# Mutating a minibinder against a bacterial thioredoxin domain-containing protein

Target, a thioredoxin domain-containing protein: MKYLILILIPLLSFSQQDVPEEYWITDSEFEKAINSNEAFGDDNTKPVVVEFWAKFNETNCFADWDKLEDVVYYRIDIAKAPIAKKKYRVRMAPTLIVFKDGVKEVVFKAGLDLLLPADLNEIQESINEINNASKF

Starting binder, 75 residues: SKEKVQIAKDFLDFILDNFEMDDYKEELSKVKTMKEVIEMGEKLERVAYAQLPKSKHRDIRILFNHWRPLVKKLQ

Modelled complex:
């Protein structure tokens, strides 16, 4: 059985950019998703990060989505999200918005170079700051 | 393919949003072929330079410089 060779190449190339089906939300699900605060079933809710994603710029997506901690992650196709795009004034993809209890707290948006200006560590620090503030 | 045409159209729609050029969205929605989407991109670039202030012209150049390689790759 030679499955070890298959794991090294395809997983490294593609798994970082793709998200499983359960992480995708639609425009109609957006408001419920950012207000979904019962992942733990306690008083302290996790923040929700939504990546507004575009097929035309998919190679520049946030590929570290699975490495985020203490947060709920979703991805939405910006071409299919006219309501959420307008409400949150999203014009660039990728754009990540971190919500706490349905309130926009932090925005990381691609510039004209089509690249996110923040990495995993910077995004995680913002999540940690939101979580630390909610302790009190 | 229809998917490739749609990817290219979605990038033009994204450009229209960035420059608040909503008047061209209906015209864009009628584009069906790769030849038509290329011609629409060339038109929208000319229109953007003609209608937008000079302070936006660098942004127009940058975004259409991303557009052209994308379309070339999709062909």
């Amino acid at each position: 059985m030679k499955y070890l060779i298959l794991i090294l190449i395809p997983l490294l190339s593609f798994s970082q950019q793709d998200v499983p089906e359960e992480y995708w939300i639609t425009d109609s699900e957006f408001e419920k998703a950012i207000n979904s605060n019962e992942a733990f079933g306690d008083d302290n809710t996790k923040p929700v990060v939504v990546e507004f994603w575009a097929k035309f710029n998919e190679t520049n997506c946030f590929a570290d989505w699975d490495k985020l901690e203490d947060v709920v992650y979703y991805r939405i196709d910006i071409a299919k999200a006219p309501i959420a795009k307008k409400k949150y004034r999203v014009r660039m993809a990728p754009t990540l918005i971190v919500f706490k209890d349905g309130v926009k707290e932090v925005v990381f948006k691609a510039g004209l170079d089509l690249l996110l200006p923040a990495d995993l560590n910077e995004i995680q620090e913002s999540i940690n700051e939101i979580n630390n503030a909610s302790k009190f | 393919s229809k998917e490739k045409v749609q990817i290219a159209k979605d990038f033009l729609d994204f450009i229209l949003d960035n420059f608040e050029m909503d008047d061209y969205k209906e015209e864009l929605s009628k584009v069906k072929t790769m030849k038509e989407v290329i011609e629409m991109g060339e038109k929208l670039e000319r229109v953007a330079y003609a209608q937008l202030p000079k302070s936006k012209h660098r942004d127009i150049r940058i975004l259409f410089n991303h557009w052209r390689p994308l379309v070339k790759k999709l062909q």

The target site is mostly loops, presenting hydrophobic Phe56, Met92, Leu112 and Leu114 alongside positively charged Lys55 and Arg91. A target helix adds Lys85. The binder meets this surface mainly with helices 1 and 4.

All structures here, and all gains, losses and neutral effects, are computed rather than measured.

## Trial 1: phenylalanine 11 to threonine, aspartate 17 to tryptophan

In binder helix 1, Phe11 touches target Phe56 and Leu114, and Asp17 forms a salt bridge with target Lys85. Do these mutations leave the target bound more firmly?

Prediction: No, far less firmly. No reliable bound arrangement emerges, and the starting design remains the current lead. Losing aromatic packing, the charge pair or both could be responsible.

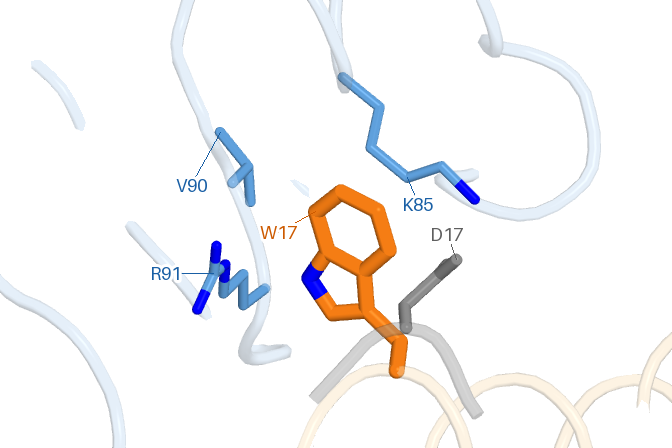
Aspartate 17 to tryptophan, with the old side chain gray, the new one orange, and target Lys85, Val90 and Arg91 blue. Only one of the repeated predictions is pictured each time, with dashes for its possible hydrogen bonds; the description keeps to bonds found in a majority of the models.

## Trial 2: phenylalanine 11 to tyrosine, tryptophan 67 to phenylalanine

Binder Phe11 lies against target Phe56 and Leu114, while Trp67 in helix 4 makes no lasting target contact. Would this pair mature affinity?

Prediction: Yes, it matures affinity, and both mutations are kept. Tyr11 touches only target Phe56, which binder Leu70 now also reaches. Repacking may help, but neither mutation can be credited alone.

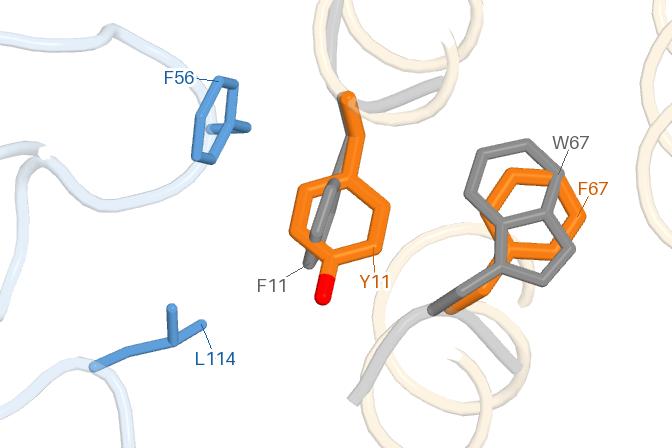
Phenylalanine 11 to tyrosine and tryptophan 67 to phenylalanine, with target Phe56 and Leu114.

## Trial 3: isoleucine 7 to methionine, phenylalanine 14 to glutamine

In helix 1, Ile7 touches target Lys55 and Phe56, and Phe14 touches target Phe56, Arg91, Met92 and Leu114. Would binding be unaffected?

Prediction: Yes, essentially unaffected, so neither is kept. Met7 has the same partners. Gln14 retains target Phe56 and Met92 and hydrogen-bonds to the Ala93 backbone, perhaps helping offset lost packing and binder Asn18's lost hydrogen bond.

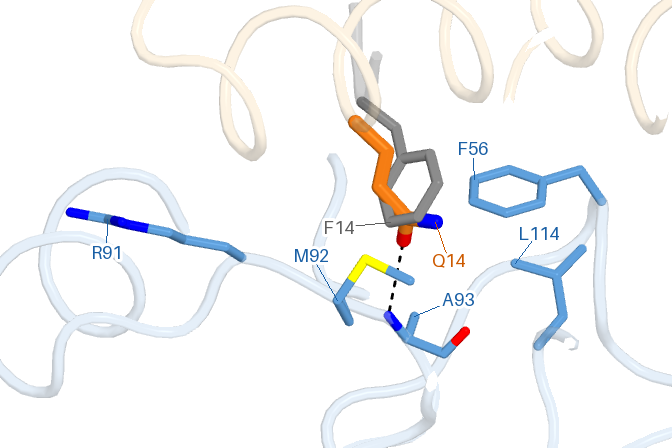
Phenylalanine 14 to glutamine, with target Phe56, Met92 and Ala93.

## Trial 4: histidine 66 to phenylalanine

His66 in helix 4 hydrogen-bonds to the backbone of target Leu112 and touches Asp113 and Leu114. If the binder carried phenylalanine here, would binding get stronger?

Prediction: No, it would weaken, so histidine stays. Phe66 touches only target Leu114. Its ring cannot supply the hydrogen bond, a likely reason for the drop.

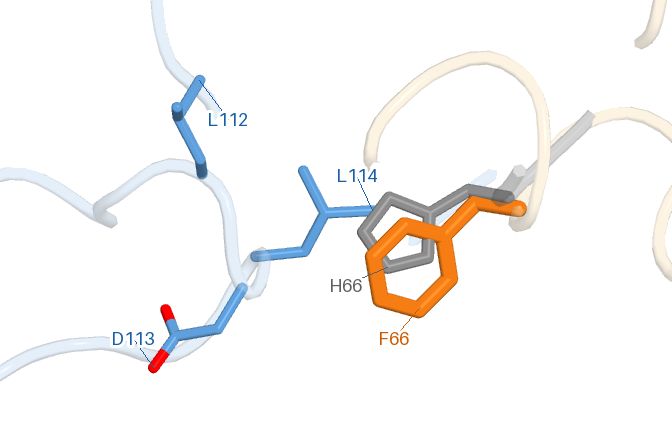
Histidine 66 to phenylalanine, with target Leu112, Asp113 and Leu114.

## Trial 5: glutamate 20 to aspartate

Glu20, in a binder loop, rests against target Arg91 and forms a salt bridge with it. Is the aspartate variant stronger or weaker than the current lead?

Prediction: Stronger, and it is carried forward. Asp20 keeps the salt bridge, and binder Asp10 gains contact with target Ala79. The shorter side chain may give up less freedom when the charges pair.

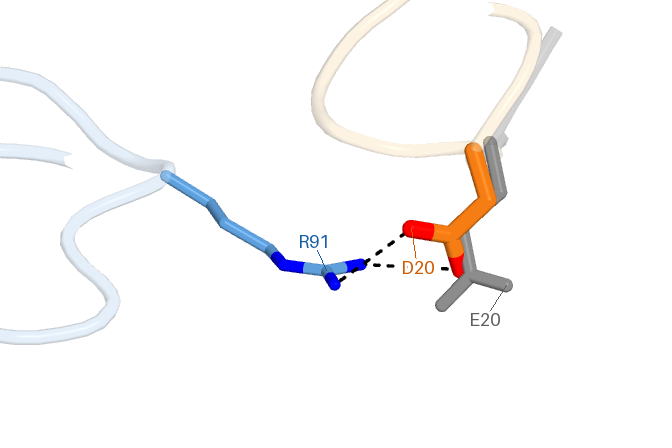
Glutamate 20 to aspartate, with target Arg91.

## Trial 6: isoleucine 7 to proline, asparagine 18 to aspartate, leucine 63 to valine

Binder Ile7 touches target Lys55 and Phe56, Asn18 in helix 1 hydrogen-bonds to target Arg91's backbone, and Leu63 in helix 4 meets target Leu112. Do you think this variant holds the target more firmly?

Prediction: No, far less firmly, and it is dropped. No dependable complex emerges. Proline may disrupt helix 1, and aspartate lacks asparagine's hydrogen-bond donor, but the three effects cannot be separated.

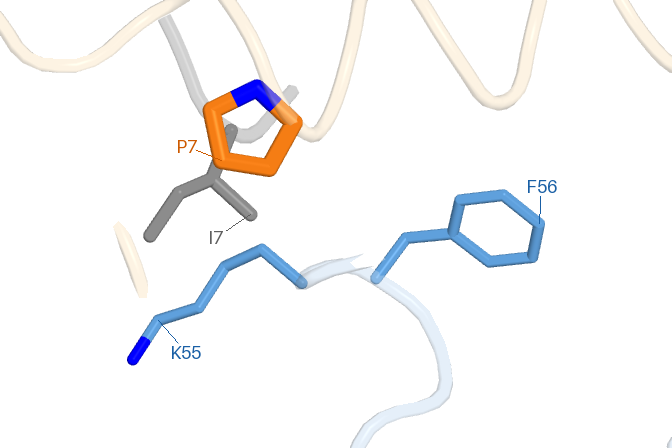
Isoleucine 7 to proline, with target Lys55 and Phe56.

## Trial 7: aspartate 20 to glutamine

Binder Asp20 pairs with target Arg91. Would glutamine count as an affinity-maturing change?

Prediction: No, it erodes affinity, so aspartate stays. Gln20 touches Arg91 without a salt bridge, and binder Asp10 loses target Ala79. Negative charge appears useful here.

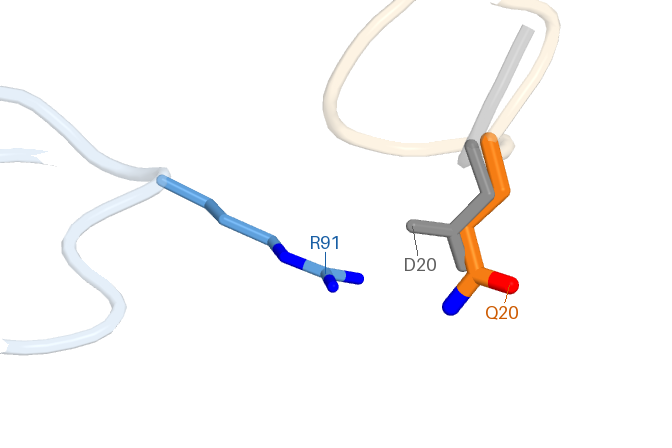
Aspartate 20 to glutamine, with target Arg91.

## Trial 8: isoleucine 7 to glutamate, tyrosine 11 to phenylalanine, leucine 63 to phenylalanine

Binder Ile7 touches target Lys55 and Phe56, Tyr11 touches target Phe56, and Leu63 touches target Leu112. Is it true that binding would be unaffected?

Prediction: No, binding would rise, and all three are kept. Glu7 retains both partners, Phe11 regains target Leu114, and Phe63 adds target Met92. Binder Asp10 also reaches target Phe56. Broader hydrophobic coverage plausibly explains the combined gain.

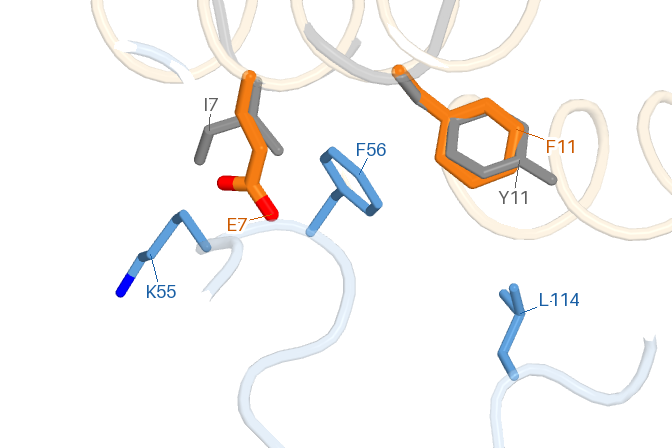
Isoleucine 7 to glutamate and tyrosine 11 to phenylalanine, with target Lys55, Phe56 and Leu114.

## Trial 9: arginine 58 to tyrosine

Arg58 in helix 4 only grazes target Leu112. With tyrosine here, would binding get stronger?

Prediction: No, it would stay about the same, and arginine remains. Tyr58 settles against Leu112, but further packing on this already covered residue seems to add little.

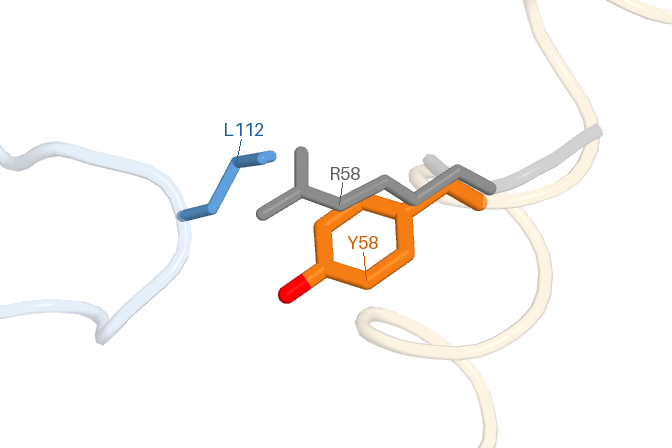
Arginine 58 to tyrosine, with target Leu112.

## Trial 10: phenylalanine 14 to methionine

Binder Phe14 contacts target Phe56, Arg91, Met92 and Leu114. Is the methionine variant a stronger or weaker binder?

Prediction: Neither, about on par with the current lead, which stands. Met14 keeps only target Phe56 and Met92, suggesting that a flexible side chain can cover the essential part of this patch.

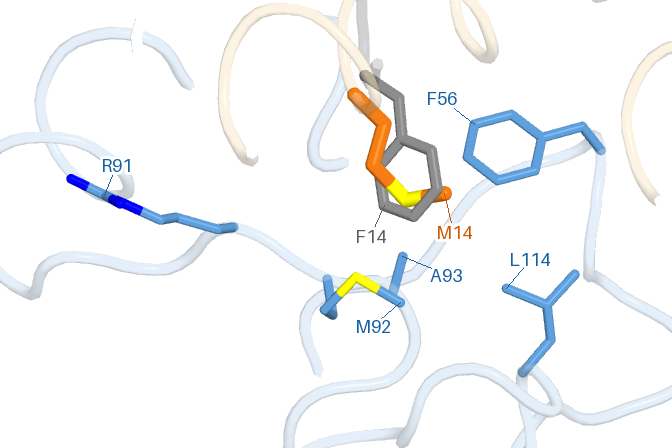
Phenylalanine 14 to methionine, with target Phe56, Arg91, Met92 and Leu114.

## Trial 11: phenylalanine 14 to methionine, aspartate 20 to histidine, arginine 58 to serine

Binder Phe14 covers the patch around target Met92, Asp20 pairs with target Arg91, and Arg58 brushes target Leu112. Do these mutations give a firmer hold?

Prediction: No, about as firm, and none is kept. Met14 touches target Phe56 and Met92, while Ser58 has no stable partner. His20 touches Arg91 without a salt bridge. Binder Asp17 also reaches Arg91, though the contacts do not clearly explain why losing the bridge is tolerated.

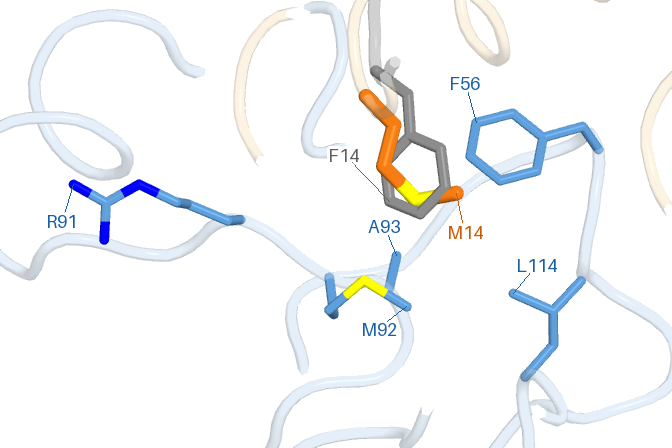
Phenylalanine 14 to methionine, with target Phe56, Arg91 and Met92.

## Trial 12: glutamate 7 to serine, phenylalanine 63 to tyrosine

Binder Glu7 lies against target Lys55 and Phe56, and Phe63 against target Met92 and Leu112. Would this pair mature affinity?

Prediction: No, it erodes affinity sharply and is dropped. Ser7 scarcely reaches its partners, while Tyr63 keeps both. Binder Asp10 loses target Ala79, and Phe14 trades target Leu114 for Ile78. Lost packing or a poorly accommodated hydroxyl could be responsible.

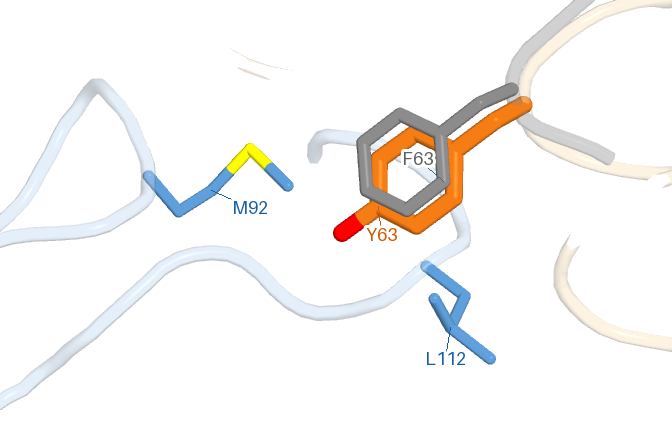
Phenylalanine 63 to tyrosine, with target Met92 and Leu112.

## Trial 13: aspartate 10 to tryptophan, asparagine 18 to lysine

In helix 1, Asp10 touches target Phe56 and Ala79, and Asn18 hydrogen-bonds to target Arg91's backbone. Would these mutations leave binding unaffected?

Prediction: No, binding would drop steeply, and neither is kept. Trp10 touches target Lys55 and Ala79, while Lys18 meets target Met92 and loses the hydrogen bond. That loss, added bulk or positive charge near Arg91 may contribute.

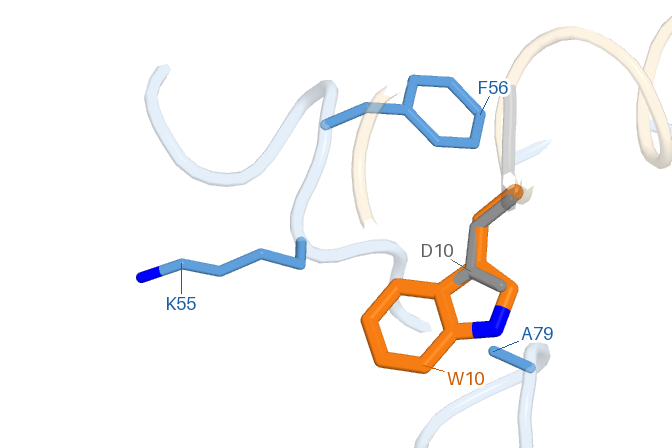
Aspartate 10 to tryptophan, with target Lys55, Phe56 and Ala79.

## Trial 14: phenylalanine 14 to leucine

Binder Phe14 sits among target Phe56, Arg91, Met92 and Leu114. Would leucine strengthen binding?

Prediction: No, binding would stay about the same, so phenylalanine remains. Leu14 keeps every partner except Leu114, again suggesting that an aromatic ring is optional here.

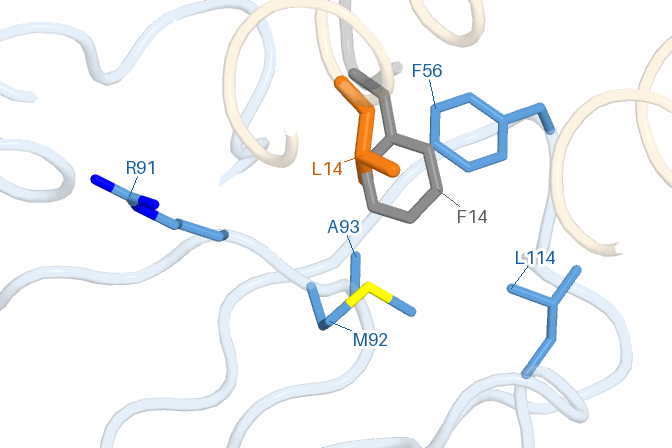
Phenylalanine 14 to leucine, with target Phe56, Arg91, Met92 and Leu114.

## Trial 15: phenylalanine 11 to leucine, phenylalanine 14 to leucine, aspartate 59 to tyrosine

Both binder phenylalanines touch target Phe56 and Leu114, while Asp59 in helix 4 now only skims target Leu112. Is this variant stronger or weaker?

Prediction: Much weaker, and it is dropped. Tyr59 rests on Leu112, but neither new leucine reaches Leu114. Since Leu14 alone is tolerated, the cost probably comes from Leu11, Tyr59 or the combination.

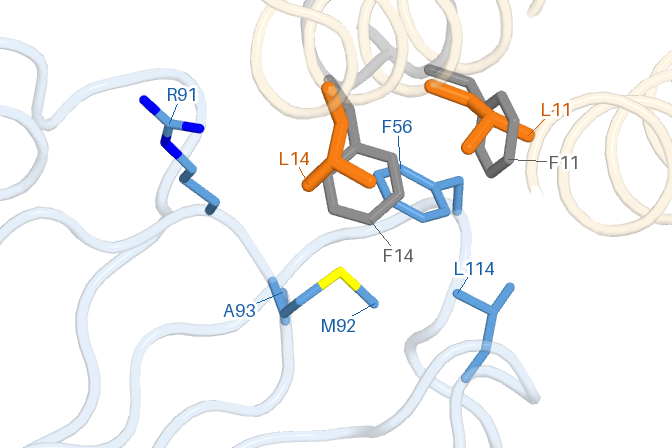
Phenylalanines 11 and 14 to leucine, with target Phe56, Met92 and Leu114.

## Trial 16: aspartate 10 to threonine

Binder Asp10 touches target Phe56 and Ala79. Would you expect threonine to hold the target more firmly?

Prediction: No, just as firmly, and aspartate stays. Thr10 keeps Phe56, binder Gln6 takes over Ala79, and binder Glu7 hydrogen-bonds to the Phe56 backbone. These gains may balance packing lost at binder Phe14, Asn18 and His66.

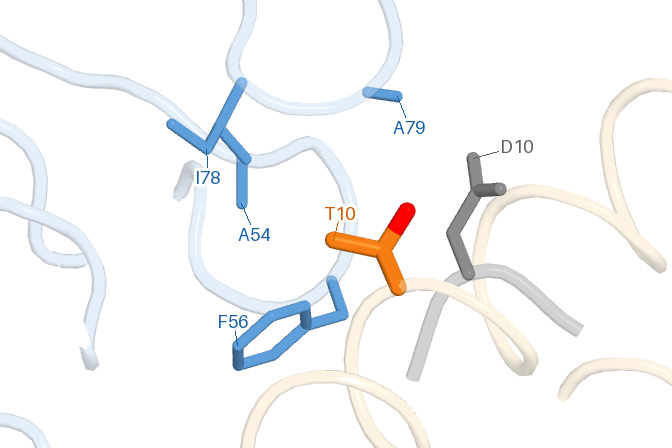
Aspartate 10 to threonine, with target Phe56, Ile78 and Ala79.

## Trial 17: phenylalanine 11 to tryptophan

Binder Phe11 spans target Phe56 and Leu114. Would tryptophan be an affinity-maturing change?

Prediction: No, it erodes affinity greatly and is dropped. Trp11 keeps both partners, but binder His66 loses its hydrogen bond, and binder Asp10 and Phe14 lose target Ala79 and Leu114, respectively. The larger ring probably pushes neighbouring contacts apart.

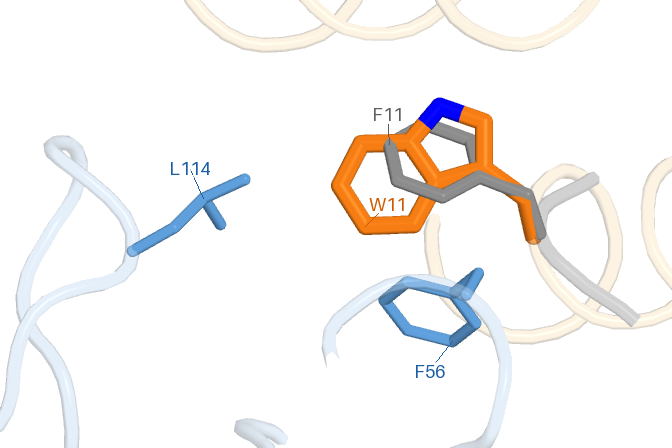
Phenylalanine 11 to tryptophan, with target Phe56 and Leu114.

## Trial 18: glutamate 7 to proline, asparagine 18 to aspartate

Binder Glu7 touches target Lys55 and Phe56, and Asn18 hydrogen-bonds to target Arg91's backbone. Is it true that binding would be unaffected?

Prediction: No, binding would fall sharply, and neither is kept. As in trial 6, no reliable complex emerges, now without any mutation at position 63. Helix distortion, a lost hydrogen bond or both are plausible causes.

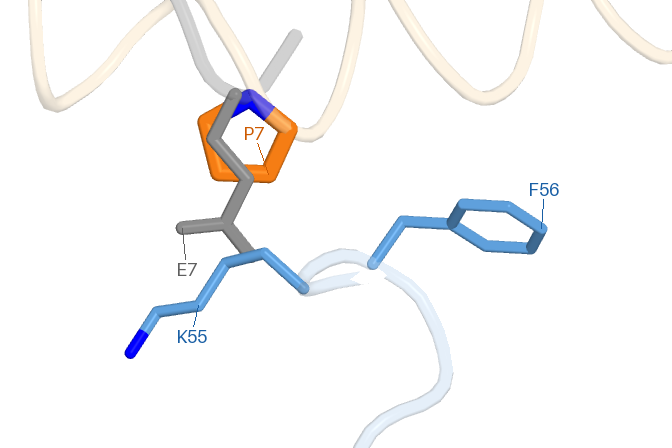
Glutamate 7 to proline, with target Lys55 and Phe56.

## The resulting design

The best design comes from trial 8 and is predicted to bind far better than the start. It carries isoleucine 7 to glutamate, glutamate 20 to aspartate, leucine 63 to phenylalanine and tryptophan 67 to phenylalanine. Position 11 is back to phenylalanine.

Final sequence: SKEKVQEAKDFLDFILDNFDMDDYKEELSKVKTMKEVIEMGEKLERVAYAQLPKSKHRDIRIFFNHFRPLVKKLQ

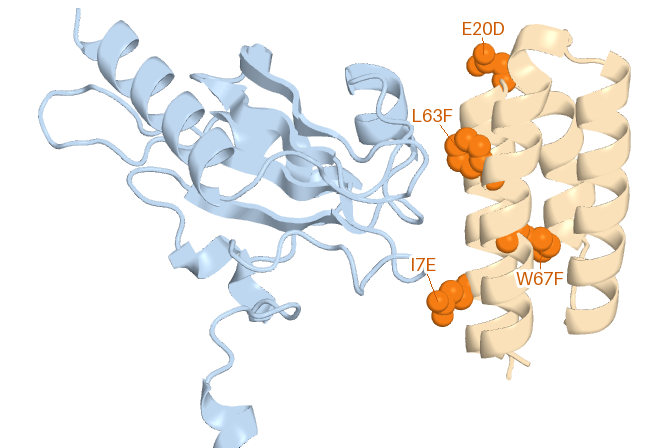
The final complex, with the target pale blue, the binder pale orange and side chains that differ from the start as orange spheres.

## What this target wants from a binder

The predictions favor well-fitted hydrophobic cover over target Phe56, Met92, Leu112 and Leu114, supplied by binder Phe11, Phe14, Ile62, Phe63 and Leu70. Position 11 suits a single aromatic ring, while position 14 also accepts methionine or leucine. Position 7 appears to need enough length to reach target Lys55 and Phe56.

Around this core, the favored design hydrogen-bonds to the target backbone through Asn18 and His66. Its acidic residues meet the target's positive charges: Asp20 with target Arg91, and Asp13 and Asp17 with target Lys85, although these last two are never mutated alone.

The predictions argue against tryptophan at binder position 11, phenylalanine at 66 and glutamine at 20. They also disfavor Pro7 with Asp18, Ser7 with Tyr63, Trp10 with Lys18, Thr11 with Trp17, and Leu11 with Leu14 and Tyr59, where individual blame remains uncertain. Added bulk seems useful only when it preserves the existing packing and backbone hydrogen bonds.